# Side-chain replacements in a minibinder against a PilZ domain-containing protein

## The starting interface

The starting design was a helical minibinder of 65 residues, modelled with its first helix lying across strands and loops of a PilZ domain-containing protein from *Novosphingobium*. All structures and binding effects described here were computed, and none was measured.

Target sequence, possibly one domain of the protein: MTTGRRGNGRLHVRLPARLVTHTATRQVVLSDLSCNGARVLMHEPLAIGCEVVLEWDRFDAFGTVVWCHADRSGIAFIDPVEKAVLIATRALDDRARLPQDRELVRQVAKRWVEGSARL

Starting binder sequence: QFNAEFYRKMLGYLYSKLIQLAEEGASEEEFNFYFKAFERISKEFIRELKKAKKNDPEKFLKLLQ

Modelled complex:
Amino acid sequence: MTTGRRGNGRLHVRLPARLVTHTATRQVVLSDLSCNGARVLMHEPLAIGCEVVLEWDRFDAFGTVVWCHADRSGIAFIDPVEKAVLIATRALDDRARLPQDRELVRQVAKRWVEGSARL
Amino acid sequence: QFNAEFYRKMLGYLYSKLIQLAEEGASEEEFNFYFKAFERISKEFIRELKKAKKNDPEKFLKLLQ
Repeated sequence: MTTGRRGNGRLHVRLPARLVTHTATRQVVLSDLSCNGARVLMHEPLAIGCEVVLEWDRFDAFGTVVWCHADRSGIAFIDPVEKAVLIATRALDDRARLPQDRELVRQVAKRWVEGSARL
Repeated sequence: QFNAEFYRKMLGYLYSKLIQLAEEGASEEEFNFYFKAFERISKEFIRELKKAKKNDPEKFLKLLQ
């Protein structure tokens, strides 16, 4: 069912992602995605106004950090991402939730949080 | 630190957007918004390349090859 879209529909996900900034590329967790922005989880905050490229799977989104609170940061996209990107991202998250993949996703996320592996 | 990956990706994005807008006949206002961003980030990139060349000229030249 694809109900609940009201112009700025919002996906709640948990996917590995990268933030590419002027000074570093960081491994983060994509936790929310809409056409206009994203929320990511990361240990060290970035300065508000920092320009970033957010990468997950085969997708890129270009934006700036507009807020941060604790380990959460909000990114506003320069251009909205297409609805097809949201649909594909939902499918990625659904696949990551399958029982046979759950332990693998947990191990990858653990390594990312601990800073010990590159994906 | 200087992250060349950022500049490559952001400048590539802005350039592709400018080409798209020109092909679509977008308004001068919309085109100039992206063009100003492209100029600013290009100038940042050039400044960072000059710093990298100054700090380690031999490493910088090898990266160009």

In the binder's N-terminal loop, Asn3 formed hydrogen bonds with the target's Thr25 and with the backbone of its Thr21, His22 and Ala24. In helix 1, Phe6 rested against target Val20, Thr21, His22 and Glu51, Met10 against target Phe62, and Tyr13 against target Phe62 and Ile78. Binder Glu5, Lys9 and Lys17 formed salt bridges with target Arg18, Glu55 and Asp79, respectively. From helix 2, Tyr34 reached target Ile78 and Asp79, while Arg40 paired with target Glu51.

Each mutant was made from the running best, initially this design, and compared with it. Replacements always refer to binder residues.

## Helix 1 and the surface around target Glu51

Gln1Asn + Phe6Tyr + Leu14Tyr was a better predicted binder than the starting design and became the running best. Binder Tyr6 kept the packing of the phenylalanine and added a hydrogen bond to the backbone of target Glu51. Where Leu14 had made no lasting contact, the longer, hydroxyl-bearing Tyr14 also hydrogen-bonded to that glutamate. Binder Asn1 settled against target Thr23, which the glutamine had only grazed. Nearby, binder Lys9 and Met10 gained packing, while Tyr34 lost its contact with target Ile78. The gain could not be assigned to any one replacement.

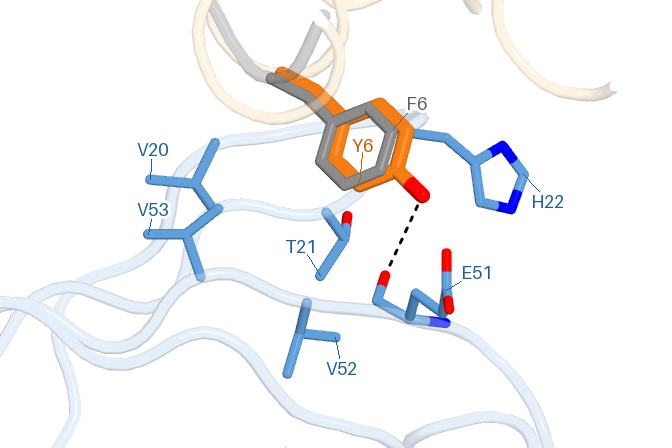
Phe6Tyr beside target Val20, Thr21, His22 and Glu51, with the old side chain in gray, the new one in orange and target residues in blue. Throughout, dashed lines are the polar contacts of just the one model drawn; the text counts only contacts that most of the models share.

With Glu5Tyr + Tyr6Pro + Lys17Val, predicted affinity fell sharply, and the binder could not be placed reliably. The replacements removed the charges that had paired with target Arg18 and Asp79, along with the ring lying against target Val20 and His22. Proline also lacks the amide hydrogen used in helical hydrogen bonding, so lost contacts and a disturbed helix were both plausible causes.

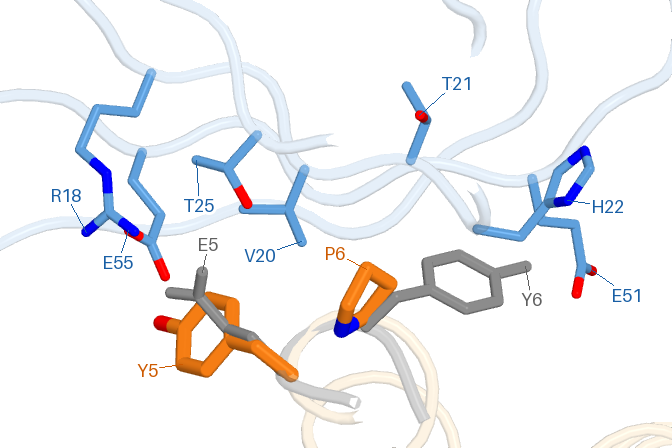
Tyr6Pro and Glu5Tyr, overlaid on the earlier pose, near target Arg18, Val20, His22 and Thr25.

Tyr6Phe + Gly12Glu + Ala37Lys left predicted affinity about the same and was not retained. Binder Phe6 kept the ring's packing but lost the hydrogen bond to the backbone of target Glu51, and neither Glu12 nor Lys37 engaged the target. This suggested that the ring mattered more than its hydroxyl, although new contacts of binder Tyr7 with target His22 and binder Tyr14 with target Ile78 may have compensated.

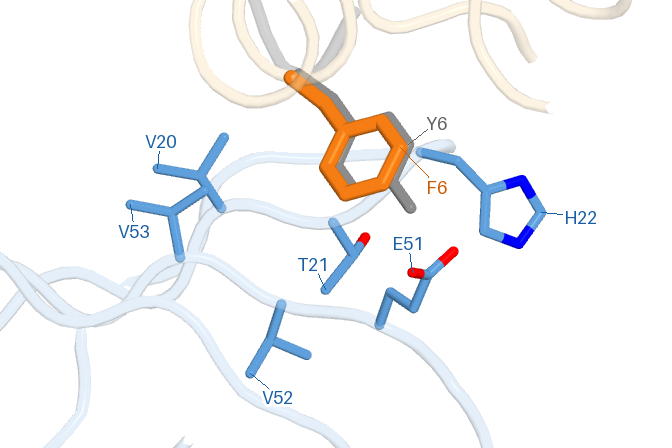
Tyr6Phe beside target Val20, Thr21, His22 and Glu51.

Tyr14Glu alone gave a much poorer predicted binder. The tyrosine had hydrogen-bonded to target Glu51, whereas the mutant had no dependable binding geometry. A glutamate here would bring one negative charge toward another, so repulsion probably compounded the loss of the ring and its hydroxyl.

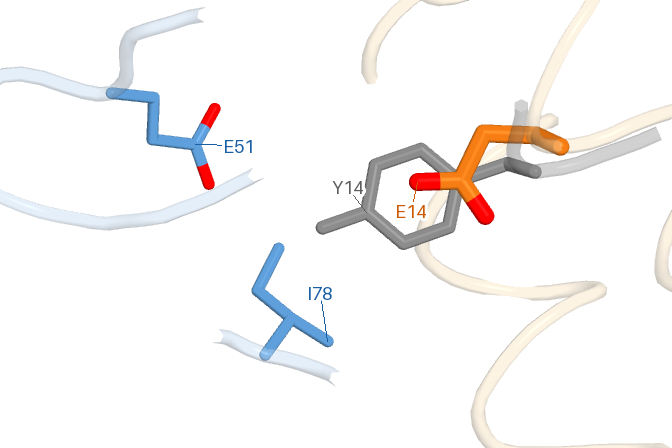
Tyr14Glu with target Glu51 and Ile78.

The predicted effect of Tyr14Pro + Lys17Ile was strongly negative. No trustworthy complex emerged, but neither new side chain could have kept the earlier hydrogen bond to target Glu51 or salt bridge to target Asp79. A proline in the middle of helix 1 was also likely to distort the main binding face.

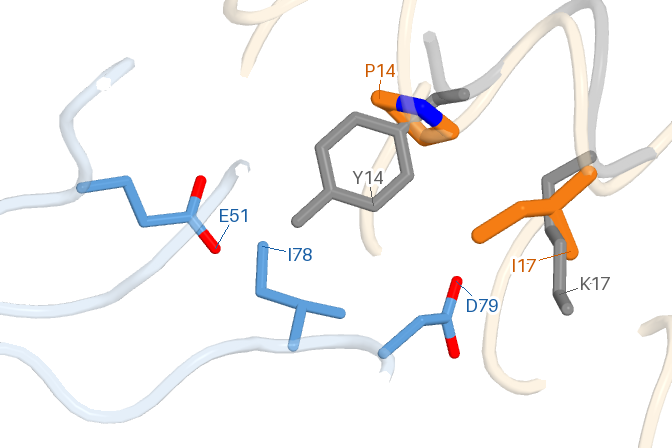
Tyr14Pro and Lys17Ile, superimposed on the earlier pose, with target Glu51, Ile78 and Asp79.

## The patch at target Phe62 and the binder's N-terminal loop

Met10Phe raised predicted affinity and was carried forward. The methionine had lain against target Glu51, Val53 and Phe62; the phenylalanine kept these neighbours and also reached target Val52. A broad, rigid ring probably covered this largely nonpolar patch more fully than a flexible chain. The gain came even though binder Tyr6 lost its hydrogen bond to the target backbone, again suggesting that this bond was dispensable. Binder Lys9 also ceased to lie near the like charge of target Arg18.

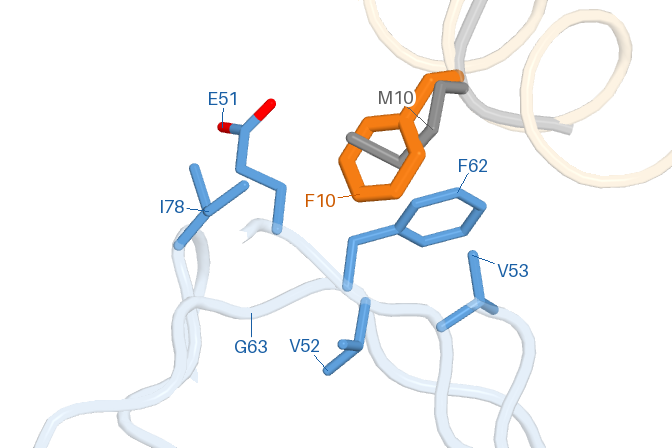
Met10Phe among target Glu51, Val52, Val53 and Phe62.

Arg8Phe made no appreciable difference to predicted binding and was set aside. Although position 8 lay in helix 1, neither side chain made steady contact with the target, so the added ring apparently had nothing to cover.

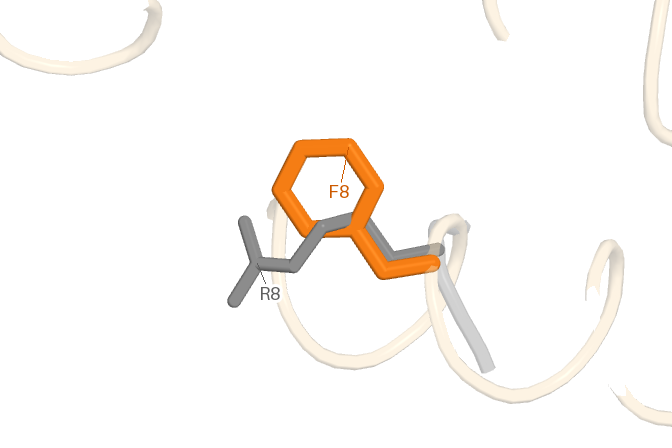
Arg8Phe, with no target residue near enough to be drawn.

Phe2Tyr + Asn3Ala + Tyr34His was expected to be a far weaker binder, and its placement was uncertain. Binder Phe2 had only brushed target His22, but Asn3 had made a network of hydrogen bonds along target Thr21 to Thr25, and Tyr34 had bonded to target Asp79. Alanine cannot form side-chain hydrogen bonds, and histidine has a shorter reach than tyrosine. Loss of the asparagine was thus a plausible cause, though it was never tested alone.

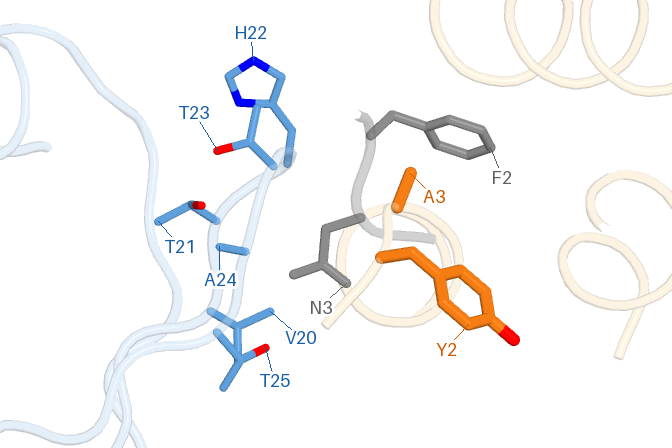
Asn3Ala and Phe2Tyr beside the target segment from Val20 to Thr25.

Predicted affinity held level with Leu63Ile + Leu64Ile, and the running best stayed as it was. Both positions lay in helix 3, where neither the leucines nor their branched isomers engaged the target.

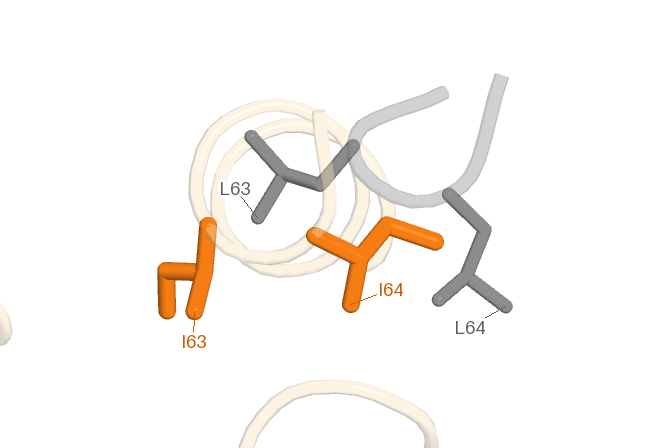
Leu63Ile and Leu64Ile, with the old binder overlaid on the new pose and no target residue close enough to show.

## Along helix 1 toward target Asp79

The modelled interface deteriorated severely with Tyr6Met + Phe10Tyr, leaving no reliable bound arrangement. Methionine removed the ring that had rested on target Val20, Thr21 and His22. Tyrosine at position 10 would bring a hydroxyl toward target Val52, Val53 and Phe62, where burying a polar group without a partner could be costly. Either replacement, or both, may have been responsible.

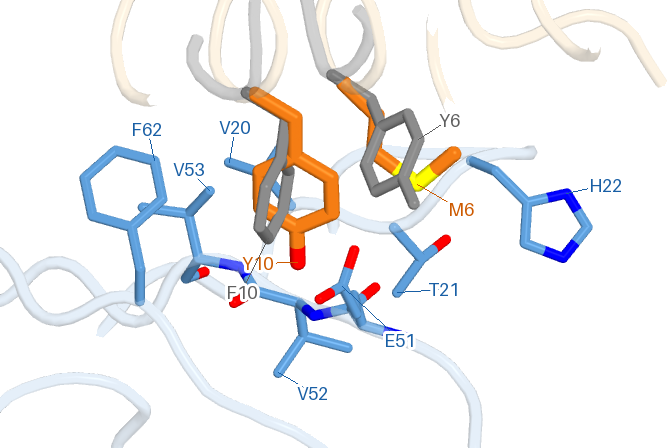
Phe10Tyr and Tyr6Met, placed on the earlier pose, with target Val20, His22, Val53 and Phe62.

Gly12Ala + Ser42Ala + Phe60Tyr had an essentially neutral predicted effect and was not kept. These positions, one in each helix, had no stable target contact before or after. Binder Tyr6 regained its packing against target Glu51, but neither this nor alanine's general preference for helices brought a visible benefit.

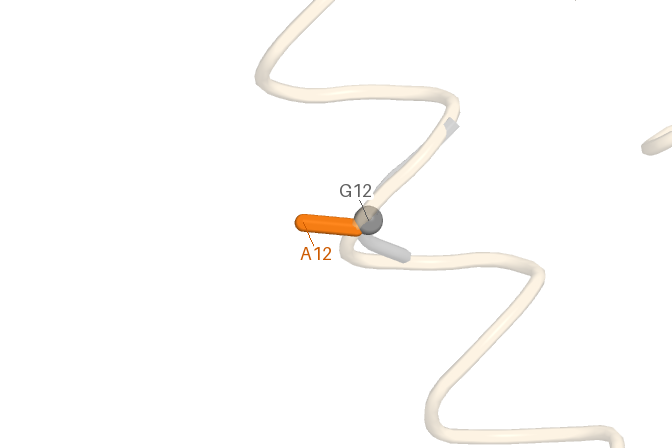
Gly12Ala, with no target residue within drawing distance.

Tyr13Glu + Tyr14Met + Lys17Ser caused a large fall in predicted affinity, and the complex could not be modelled with confidence. Binder Tyr13 had covered target Phe62 and Ile78 and, like Lys17, had bonded to target Asp79. The mutant removed a positive charge near that aspartate and introduced a negative one, probably turning attraction into repulsion. Methionine at position 14 also lacked the hydroxyl suited to target Glu51.

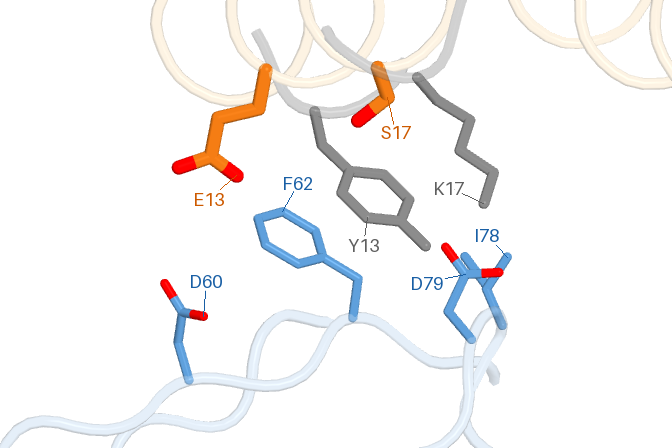
Lys17Ser and Tyr13Glu, overlaid on the earlier pose, near target Asp60, Phe62, Ile78 and Asp79.

Ser16Gly was about as good a predicted binder as the running best and was not adopted. Neither residue held a contact with the target, and the flexibility of glycine appeared to be tolerated at this point in helix 1.

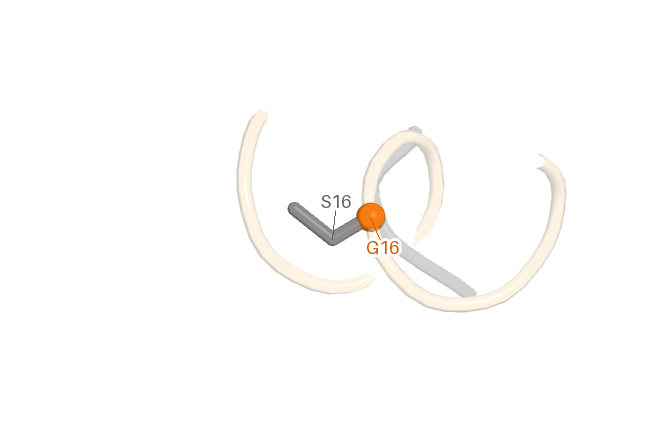
Ser16Gly, with no target residue close enough to appear.

Tyr13Lys was expected to be a weaker binder. The lysine still lay against target Phe62 and exchanged the hydrogen bond to target Asp79 for a salt bridge, but contact with target Ile78 was lost. Renewed packing of binder Tyr6 against target Glu51 did not make up the difference. A complementary charge therefore seemed to be worth less here than a ring that offered both nonpolar surface and a hydroxyl.

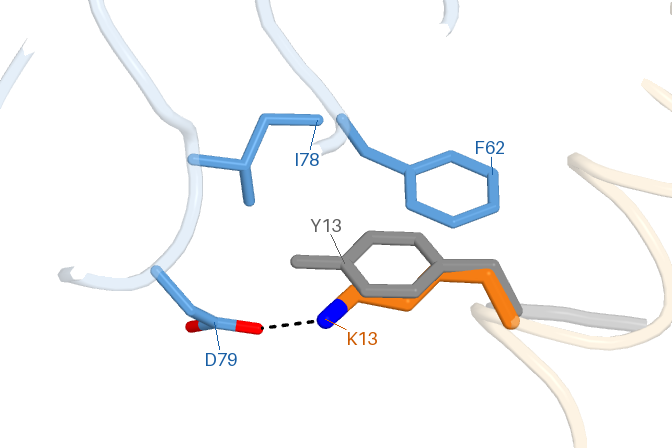
Tyr13Lys with target Phe62, Ile78 and Asp79.

## The surface near target His22 and the binder's periphery

The modelled interface improved with Phe2Leu + Ala37Gly + Lys62Arg, which became the running best. Binder Leu2 only skimmed target His22, as the phenylalanine had, and positions 37 and 62 remained out of steady contact. Elsewhere in helix 2, however, Phe33 came to rest against target Ile78, and Tyr34 against target Asp79. Removing the methyl group at position 37 may have let this helix settle closer, but no mutant isolated that effect.

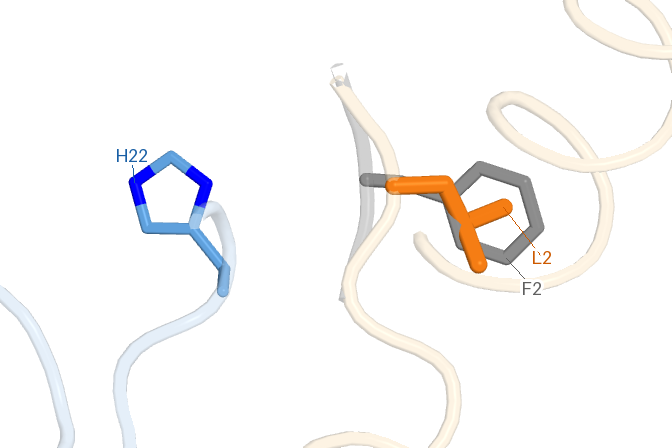
Phe2Leu beside target His22.

Tyr6Lys was a far poorer predicted binder, with no well-defined position on the target. The tyrosine had lain against target Val20, Thr21 and His22, and a flexible, charged side chain was probably a poor substitute for its flat surface. Together with the earlier tolerance of phenylalanine, this single replacement pointed to a preference for an aromatic ring.

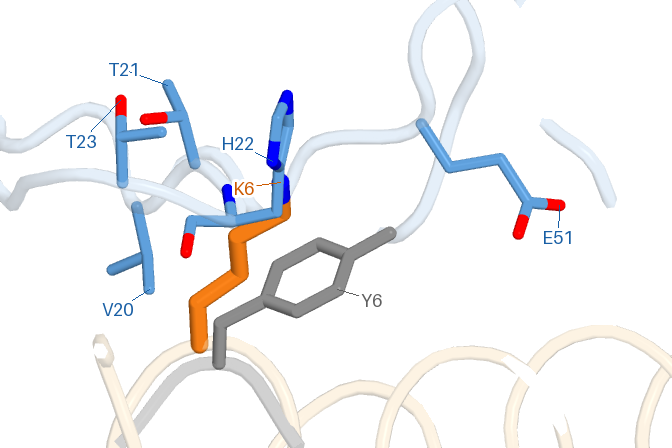
Tyr6Lys, superimposed on the earlier pose, with target Val20, Thr21, His22 and Glu51.

Predicted affinity rose with Leu18Ser + Glu39Leu, and both replacements were kept. Neither position 18 in helix 1 nor position 39 in helix 2 made lasting target contact in either design. Binder Tyr14 added packing against target Glu51, while binder Lys9 again approached the like charge of target Arg18. These small shifts did not clearly explain the gain.

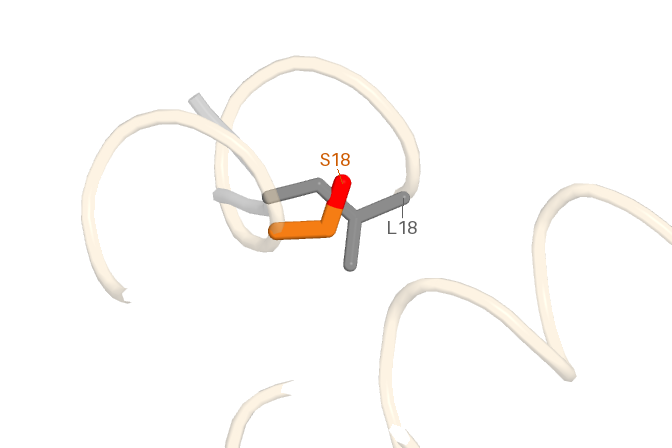
Leu18Ser, with no target residue near enough to be shown.

## The interface as a whole

The Leu18Ser + Glu39Leu mutant was the best design overall and a far better predicted binder than the starting one. In full, it carried Gln1Asn + Phe2Leu + Phe6Tyr + Met10Phe + Leu14Tyr + Leu18Ser + Ala37Gly + Glu39Leu + Lys62Arg, and its interface was modelled with confidence.

Final binder sequence: NLNAEYYRKFLGYYYSKSIQLAEEGASEEEFNFYFKGFLRISKEFIRELKKAKKNDPEKFLRLLQ

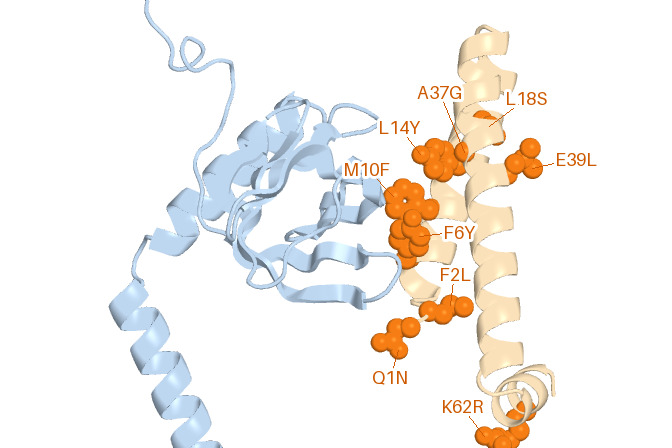
The final complex, with the target in pale blue, the binder in pale orange and side chains that differ from the start as orange spheres.

The predictions favored a stripe of aromatic residues along binder helix 1. Position 6 suited tyrosine or phenylalanine against target Val20 to His22, and position 10 suited phenylalanine against target Val52, Val53 and Phe62. Tyrosines at binder positions 13 and 14 combined packing with hydrogen bonds to target Asp79 and Glu51, respectively. Around this stripe, the best design kept Asn3 for hydrogen bonding, Glu5, Lys9, Lys17 and Arg40 for salt bridges, and Phe33 and Tyr34 against target Ile78 and Asp79, although none of these was tested alone.

The predictions disfavored lysine in place of the ring at binder position 6 or 13, and glutamate at position 14, facing target Glu51. On the less direct evidence of combined replacements, they also argued against proline in helix 1 and against stripping polar partners from the edges of the stripe. Positions outside the interface tolerated varied replacements, but every design with a higher predicted affinity than its parent preserved the aromatic face and the polar contacts on either side of it.